Interviewer: The target is translation elongation factor EFTu/EF1A C-terminal domain-containing protein: MKKIAGVSLYFLTEAEGGQKGLITEDFSTPVVFDVDQDLRFGLWSVVVKLHCKPSELRQAQGELYYLFHDSTEVPHHLLEPGNTFSLKTNRTIAKGRIESIIEK

The starting minibinder is: DELYREAKELAKEALKDDELELLRWSKPVVLQNPDDEWNGEATAYLFRDKNGKRWLVFAYYKEGKVYVEIVELN

Designer: Every structure and outcome here is a computer prediction, with nothing measured in a lab.

Interviewer: Take V30A, R54Y and E72W. Binder Val30 touches target Ser45, Leu67 and Phe68, Arg54 salt-bridges target Asp38, and Glu72's backbone hydrogen-bonds target Lys88. Does this mutant hold on as well as before?

Designer: No, its predicted hold is far weaker, with no reliable placement. Losing nonpolar bulk and a charge pair may both contribute.

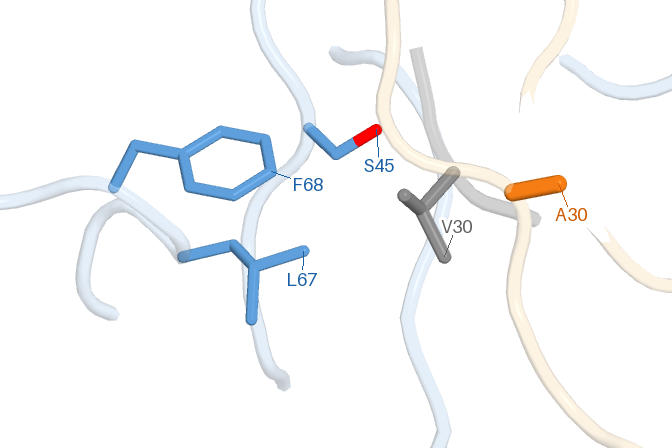
V30A beside target Ser45, Leu67 and Phe68, with the old side chain gray, the new orange and the target blue. In every panel, a dashed line is a polar contact in that particular model; the text goes by what most predictions agree on, which may be fewer bonds.

Interviewer: Is R54M with E69D and V71I bad news for binding? Besides Arg54's salt bridge, binder Glu69 hydrogen-bonds target Asn90, and Val71 lies against target Lys88 through Arg91.

Designer: Yes, predicted binding suffers. The pose is uncertain, though removing the positive charge facing target Asp38 is again a suspect.

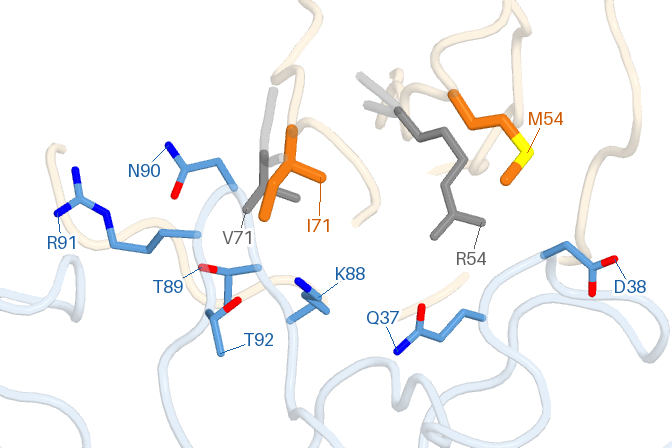
V71I and R54M with target Gln37, Asp38 and Lys88 through Thr92.

Interviewer: How does L31A, N33H and L56I rank? Binder Leu31 touches target Pro30 and Thr89, Asn33 target Gln19 and Ile23, and Leu56 target Leu43 and Lys88.

Designer: About level in predicted binding, so the start remains the incumbent. Alanine only grazes the target and isoleucine loses Lys88, but histidine keeps the Gln19 bond and adds packing, perhaps compensating.

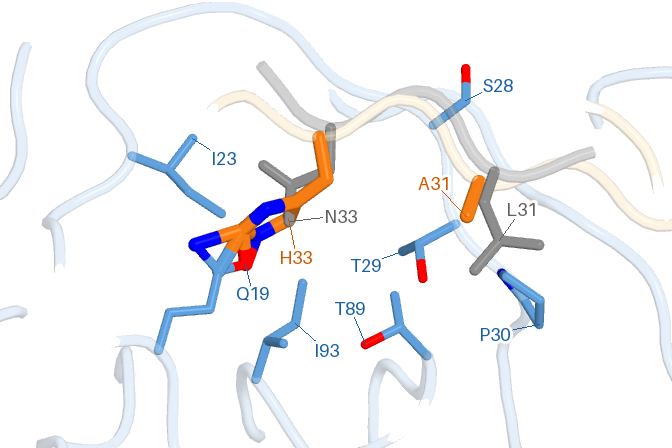
N33H and L31A with target Gln19, Ile23, Pro30 and Thr89.

Interviewer: Now R24K, P34V and L46V. Binder Arg24 and Leu46 touch target Leu39, while Pro34 skims target Glu25 through Phe27. Does it hold as well?

Designer: Yes, even better in the prediction, and it becomes the incumbent. Val34 nestles against target Ile23, Phe27, Thr29 and Thr89, and its backbone bonds Gln19. Lys24 adds a bond to target Leu39's backbone, while Val46 hardly reaches that residue. Replacing proline frees a backbone NH and may let the loop settle, though no change is tested alone.

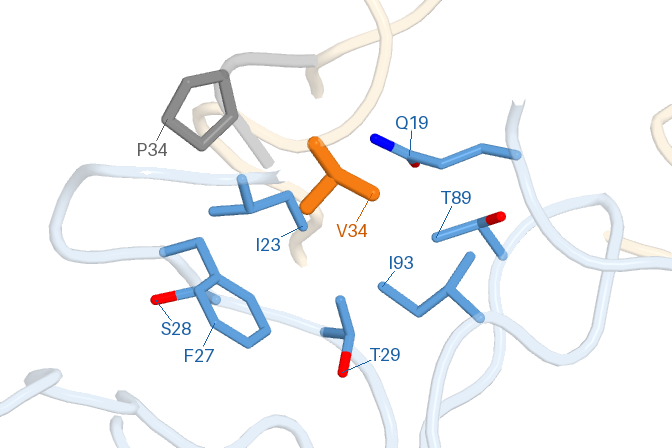
P34V with target Gln19, Ile23, Phe27 and Thr89.

Interviewer: Is K24R, V30I and L73H bad news? Binder Lys24 contacts target Asp38 and Leu39, Val30 target Leu67 and Phe68, and Leu73 target Val32 and Leu39.

Designer: Yes, modelled binding suffers badly. Arg24 shifts toward target Arg40 and His73 bonds target Gln37, but Ile30 loses target Phe68 and Glu69 leaves target Asn90. Isoleucine may be too large for valine's niche.

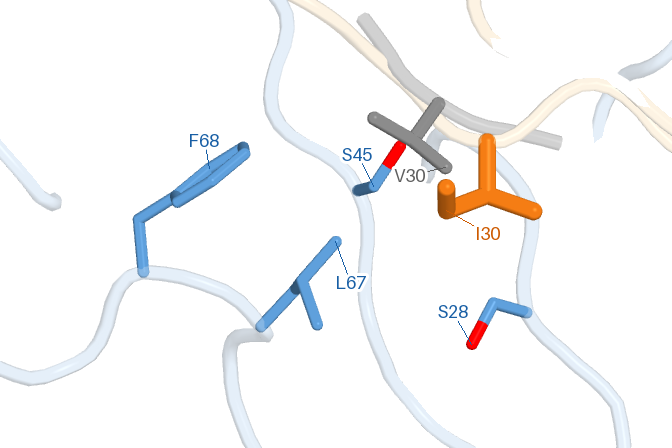
V30I with target Ser45, Leu67 and Phe68.

Interviewer: Where does K8L, V34F and F58H rank? Binder Lys8 has no lasting contact, Val34 sits by target Phe27, and Phe58 covers target Pro30, Leu43 and Thr89.

Designer: Far below the incumbent in predicted binding. Leu8 stays uninvolved, Phe34 loses target Thr29 and Thr89, and His58 bonds Thr89's backbone but leaves Leu43. A polar ring probably covers that greasy patch poorly.

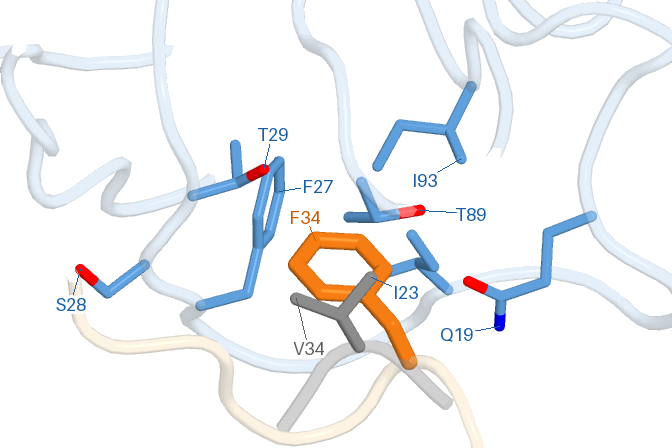
V34F with target Gln19, Ile23, Phe27 and Thr29.

Interviewer: Consider Q32D, D35R and F58H. Binder Gln32 pairs backbones with target Ser28, Asp35 has no regular partner, and Phe58 covers that same patch. Does the hold survive?

Designer: No, it is computed to be much weaker, without a trustworthy pose. Histidine at 58 recurs, which makes it suspicious without isolating it.

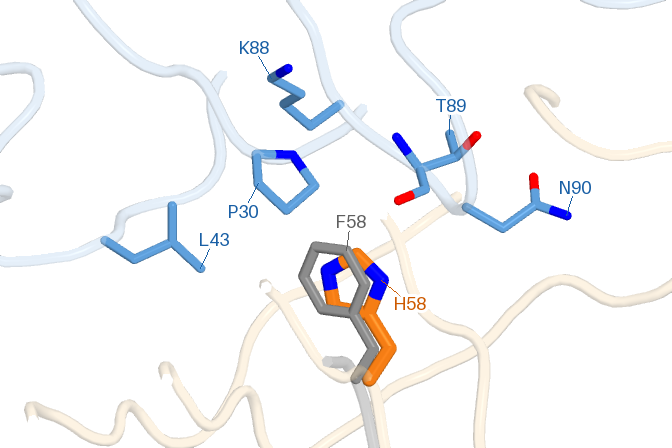
F58H with target Pro30, Leu43 and Thr89.

Interviewer: Are Q32T, E37P and I70T bad news? Binder Gln32 has that backbone pairing, Glu37 no stable contact, and Ile70 just brushes target Asn90.

Designer: No, good news: predicted binding rises, and all three carry forward. Thr32 keeps the pairing and adds hydrogen bonding to target Ser28, plausibly because its short side chain holds a hydroxyl near the neighbouring strand. Pro37 and Thr70 only graze target Asn90, but binder Asp35 now bonds target Gly21, so loop shape may also contribute.

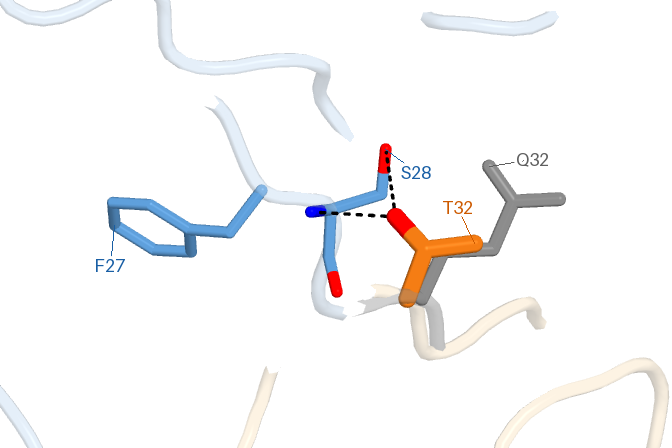
Q32T with target Phe27 and Ser28.

Interviewer: How does A44I, F58I and N74Y compare? Binder Ala44 skims target Leu43, Phe58 rests on target Pro30 and Thr89, and Asn74 skims target Gln37.

Designer: Far below the incumbent, by prediction. No dependable pose explains it, but branched isoleucine may substitute poorly for the flat ring at 58.

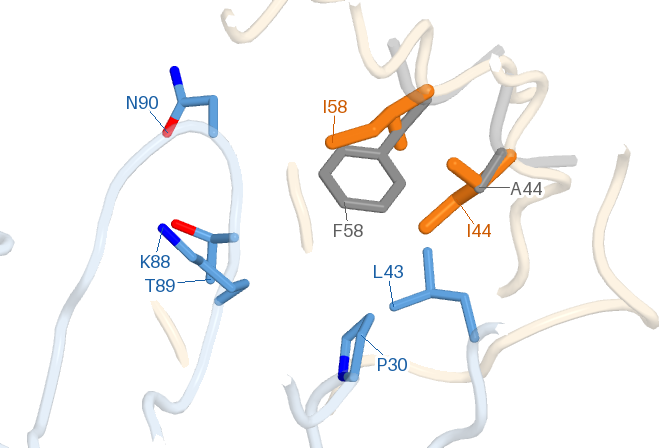
F58I and A44I with target Pro30, Leu43 and Thr89.

Interviewer: Next, K24H, S26T and V29F. Binder Lys24 bonds target Leu39, Ser26 grazes target Leu43, and Val29 meets target Pro30 and Leu43. Does it hold equally well?

Designer: No, far less well in the model. His24 keeps its bond, Thr26 meets target Leu43 and Trp44, and Phe29 trades target Leu43 for Ser45. The binder shifts, and its Val30 loses target Ser45, Leu67 and Phe68. Added bulk probably pries the strand away.

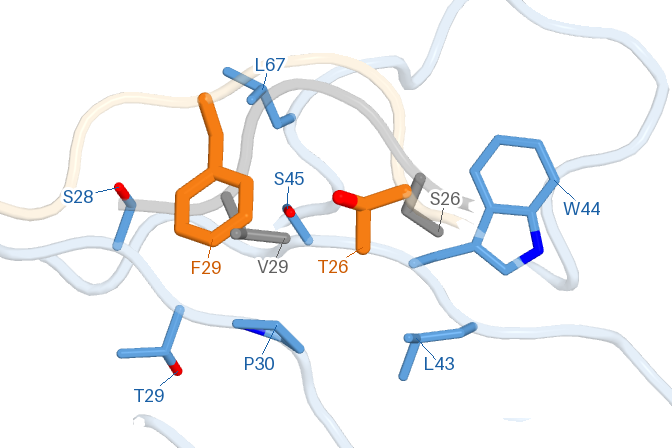
V29F and S26T with target Pro30, Leu43, Trp44 and Ser45.

Interviewer: Does L31Q, A44L and E69R spell trouble? Binder Leu31 touches target Thr29, Pro30 and Thr89, Ala44 skims target Leu43, and Glu69 bonds target Asn90.

Designer: Yes, predicted binding falls sharply. Leu44 reaches target Leu43, but Gln31 retains only Thr89 and Arg69 touches Asn90 without bonding. Polar glutamine likely suits the target's proline ring poorly.

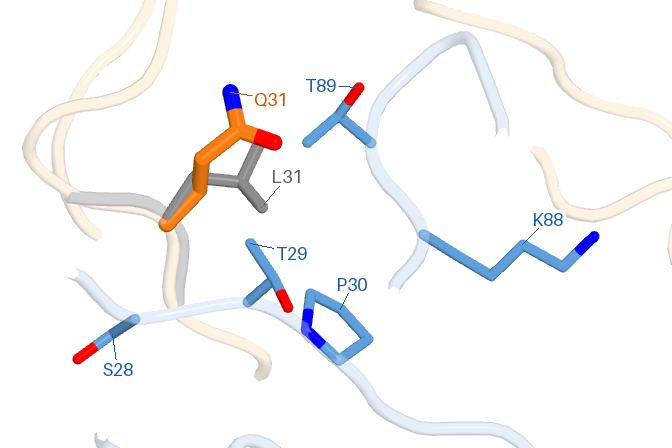
L31Q with target Thr29, Pro30 and Thr89.

Interviewer: Where does N33D, D36N and E69I stand? Binder Asn33 contacts target Glu25 through Phe27, while Asp36 and Glu69 both bond target Asn90.

Designer: Far below the incumbent in computed binding. Asp33 switches to target Gln19 and Thr89, and neither Asn36 nor Ile69 bonds target Asn90. The rearranged loop apparently cannot make up for those polar links.

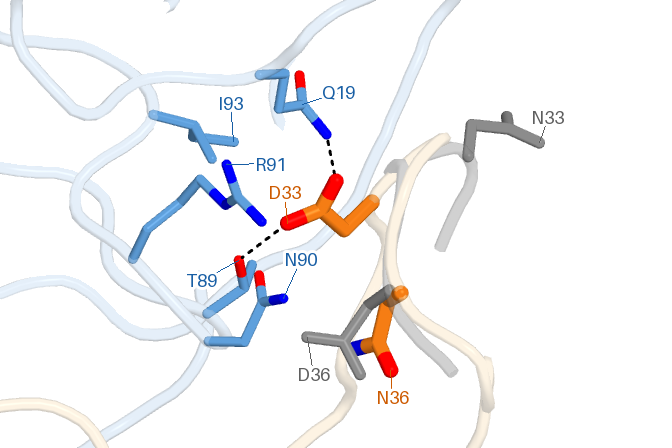
N33D and D36N with target Gln19, Thr89 and Asn90.

Interviewer: Take K24D, V34F and Y60I. Binder Lys24 bonds target Leu39's backbone, Val34 touches target Phe27 and Thr89, and Tyr60 has no steady partner. Is the grip preserved?

Designer: No, the expected grip is far weaker and the placement unresolved. Aspartate at 24 might repel nearby target Asp38, and phenylalanine might crowd the loop.

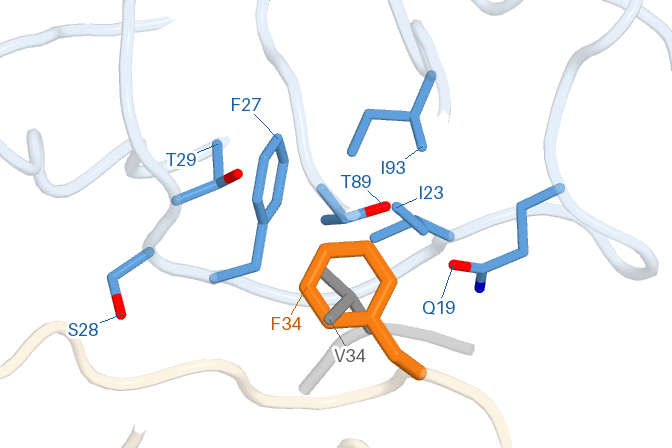
V34F with target Ile23, Phe27 and Thr89.

Interviewer: Is V30L, D35H and F58W bad news? Binder Val30 contacts target Ser45, Leu67 and Phe68, Asp35 bonds target Gln19 and Gly21, and Phe58 touches target Pro30 and Thr89.

Designer: Yes, predicted binding suffers greatly. Trp58 adds contact with target Asn90, but Leu30 exchanges valine's contacts for a backbone bond to target Ser28, and His35 scarcely reaches Gln19. The larger residues may push the strand out of place.

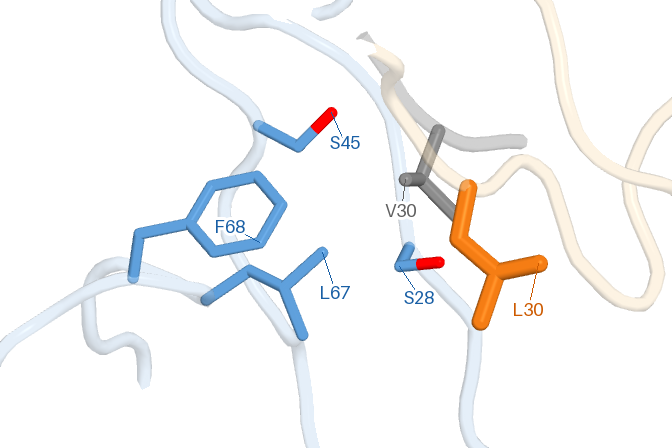
V30L with target Ser28, Ser45, Leu67 and Phe68.

Interviewer: How does K24R, T32Q and V34F rank? Binder Lys24 bonds target Leu39, Thr32 bonds target Ser28, and Val34 touches target Phe27 and Thr89.

Designer: Below the incumbent in modelled binding. Phe34 adds target Gln19, Ile23 and Ile93, yet Arg24, Gln32 and the binder's Asn33 and Asp35 all lose hydrogen bonds. Broader packing seemingly fails to repay that loss.

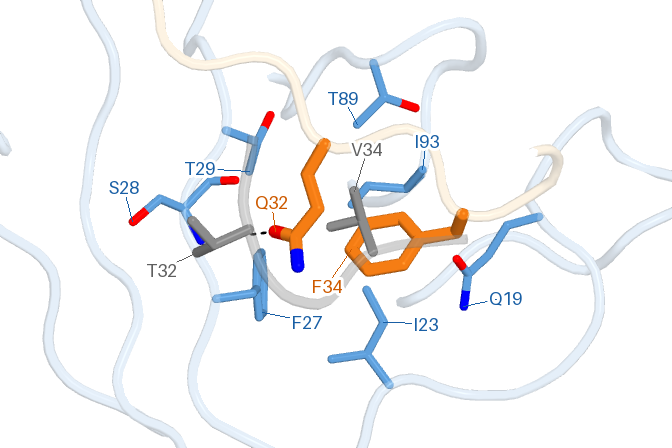
V34F and T32Q with target Ile23, Phe27, Ser28 and Ile93.

Interviewer: Now L31Q, E72H and L73K. Binder Leu31 covers target Pro30, the backbones of Glu72 and Leu73 bond target Lys88, and Leu73 touches target Val32 and Leu39. Does it hold as well?

Designer: No, its predicted hold is much poorer. Gln31 again keeps only target Thr89, His72 disengages, and Lys73 bonds target Gln37 but loses Val32 and Lys88. Loosening two regions together probably explains the drop.

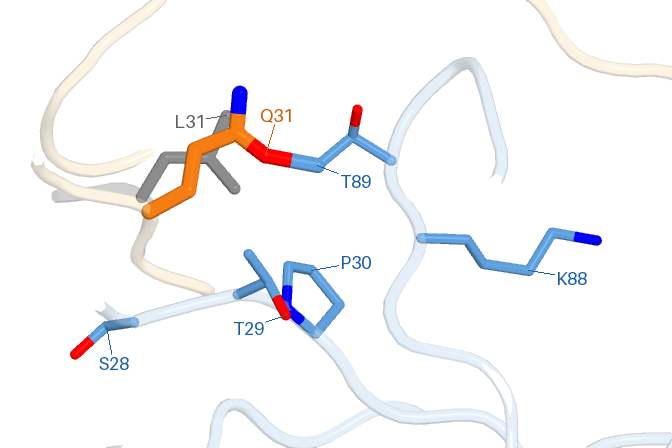
L31Q with target Pro30, Lys88 and Thr89.

Interviewer: Is T43I, V46L and L73Q bad news? Binder Thr43 makes no lasting contact, Val46 grazes target Leu39, and Leu73 contacts target Val32, Leu39 and Lys88.

Designer: No, good news: predicted binding rises, making this the incumbent. Gln73 stays against target Val32 and bonds both the backbone and side chain of target Gln37. Ile43 remains out of contact and Leu46 only brushes the target. Glutamine's amide, which both donates and accepts hydrogen bonds, is a plausible contributor, though the others could help indirectly.

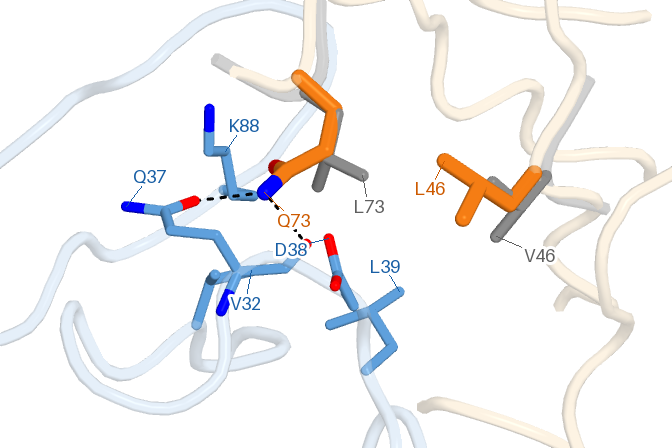
L73Q and V46L with target Val32, Gln37, Asp38 and Leu39.

Interviewer: Where does V30L, R54N and L56D rank? Binder Val30 sits on target Leu67 and Phe68, Arg54 pairs with target Asp38, and Leu56 skims target Val32, Leu39, Leu43 and Lys88.

Designer: Far below the incumbent by prediction, with no credible pose. Asparagine cannot form the salt bridge, aspartate puts charge beside greasy residues, and leucine may again misfit.

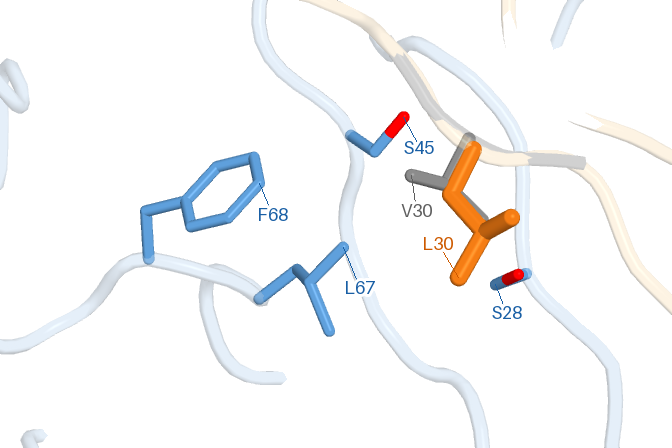
V30L with target Ser45, Leu67 and Phe68.

Interviewer: Consider V29L, L31K and N33E. Binder Val29 and Leu31 both touch target Pro30, while Asn33 contacts target Asp26 and Phe27. Does it hold as before?

Designer: No, the computed hold is far weaker. Leu29 adds target Trp44, but Lys31 loses target Pro30 and Glu33 moves to target Gln19. Neighbouring hydrogen bonds disappear too, suggesting that the longer side chains unsettle the strand and loop.

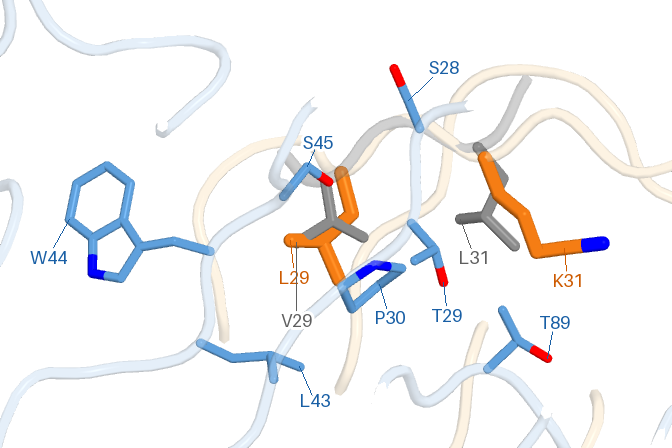
V29L and L31K with target Pro30, Leu43, Trp44 and Thr89.

Interviewer: Which design is best overall?

Designer: The one carrying R24K, Q32T, P34V, E37P, T43I, I70T and L73Q, with leucine restored at 46. It is predicted to bind far better than the start: DELYREAKELAKEALKDDELELLKWSKPVVLTNVDDPWNGEAIAYLFRDKNGKRWLVFAYYKEGKVYVETVEQN

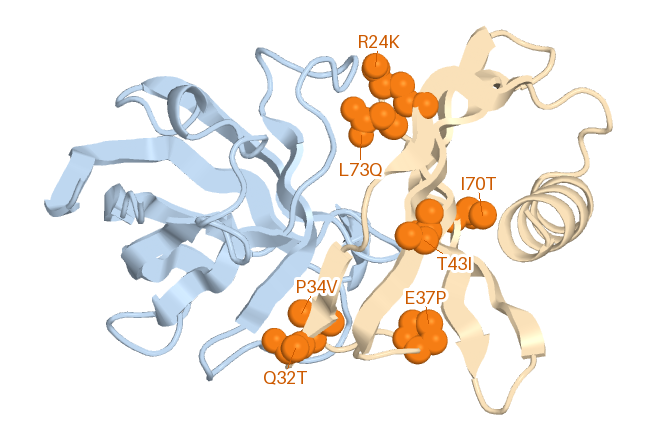
The final complex, with the target pale blue, the binder pale orange and side chains differing from the start as orange spheres.

Interviewer: What does this target want from a binder?

Designer: Changes come in groups, so individual preferences are inferences. The predictions favor a binder strand with compact valines at 29 and 30, the first against target Pro30 and Leu43, the second against Leu67 and Phe68. They favor a nonpolar residue at binder position 31, threonine at 32 to bond target Ser28, and phenylalanine at 58 over target Pro30 and Thr89. In the binder's loop, Val34 suits target Phe27, while Asn33, Asp35 and Asp36 supply hydrogen bonds.

Around that core, they favor Lys24 beside target Leu39, Lys27 paired with target Glu73, Arg54 with target Asp38, Glu69 with target Asn90, and Gln73 with target Gln37. Binder Val71 and the Glu72 backbone hold target Lys88.

They disfavor extra bulk at binder positions 29, 30 and 34, alanine at 30, polar or charged residues at 31, and replacing Arg54, Phe58 or Glu69. A larger side chain often gains contacts of its own while its neighbours lose theirs.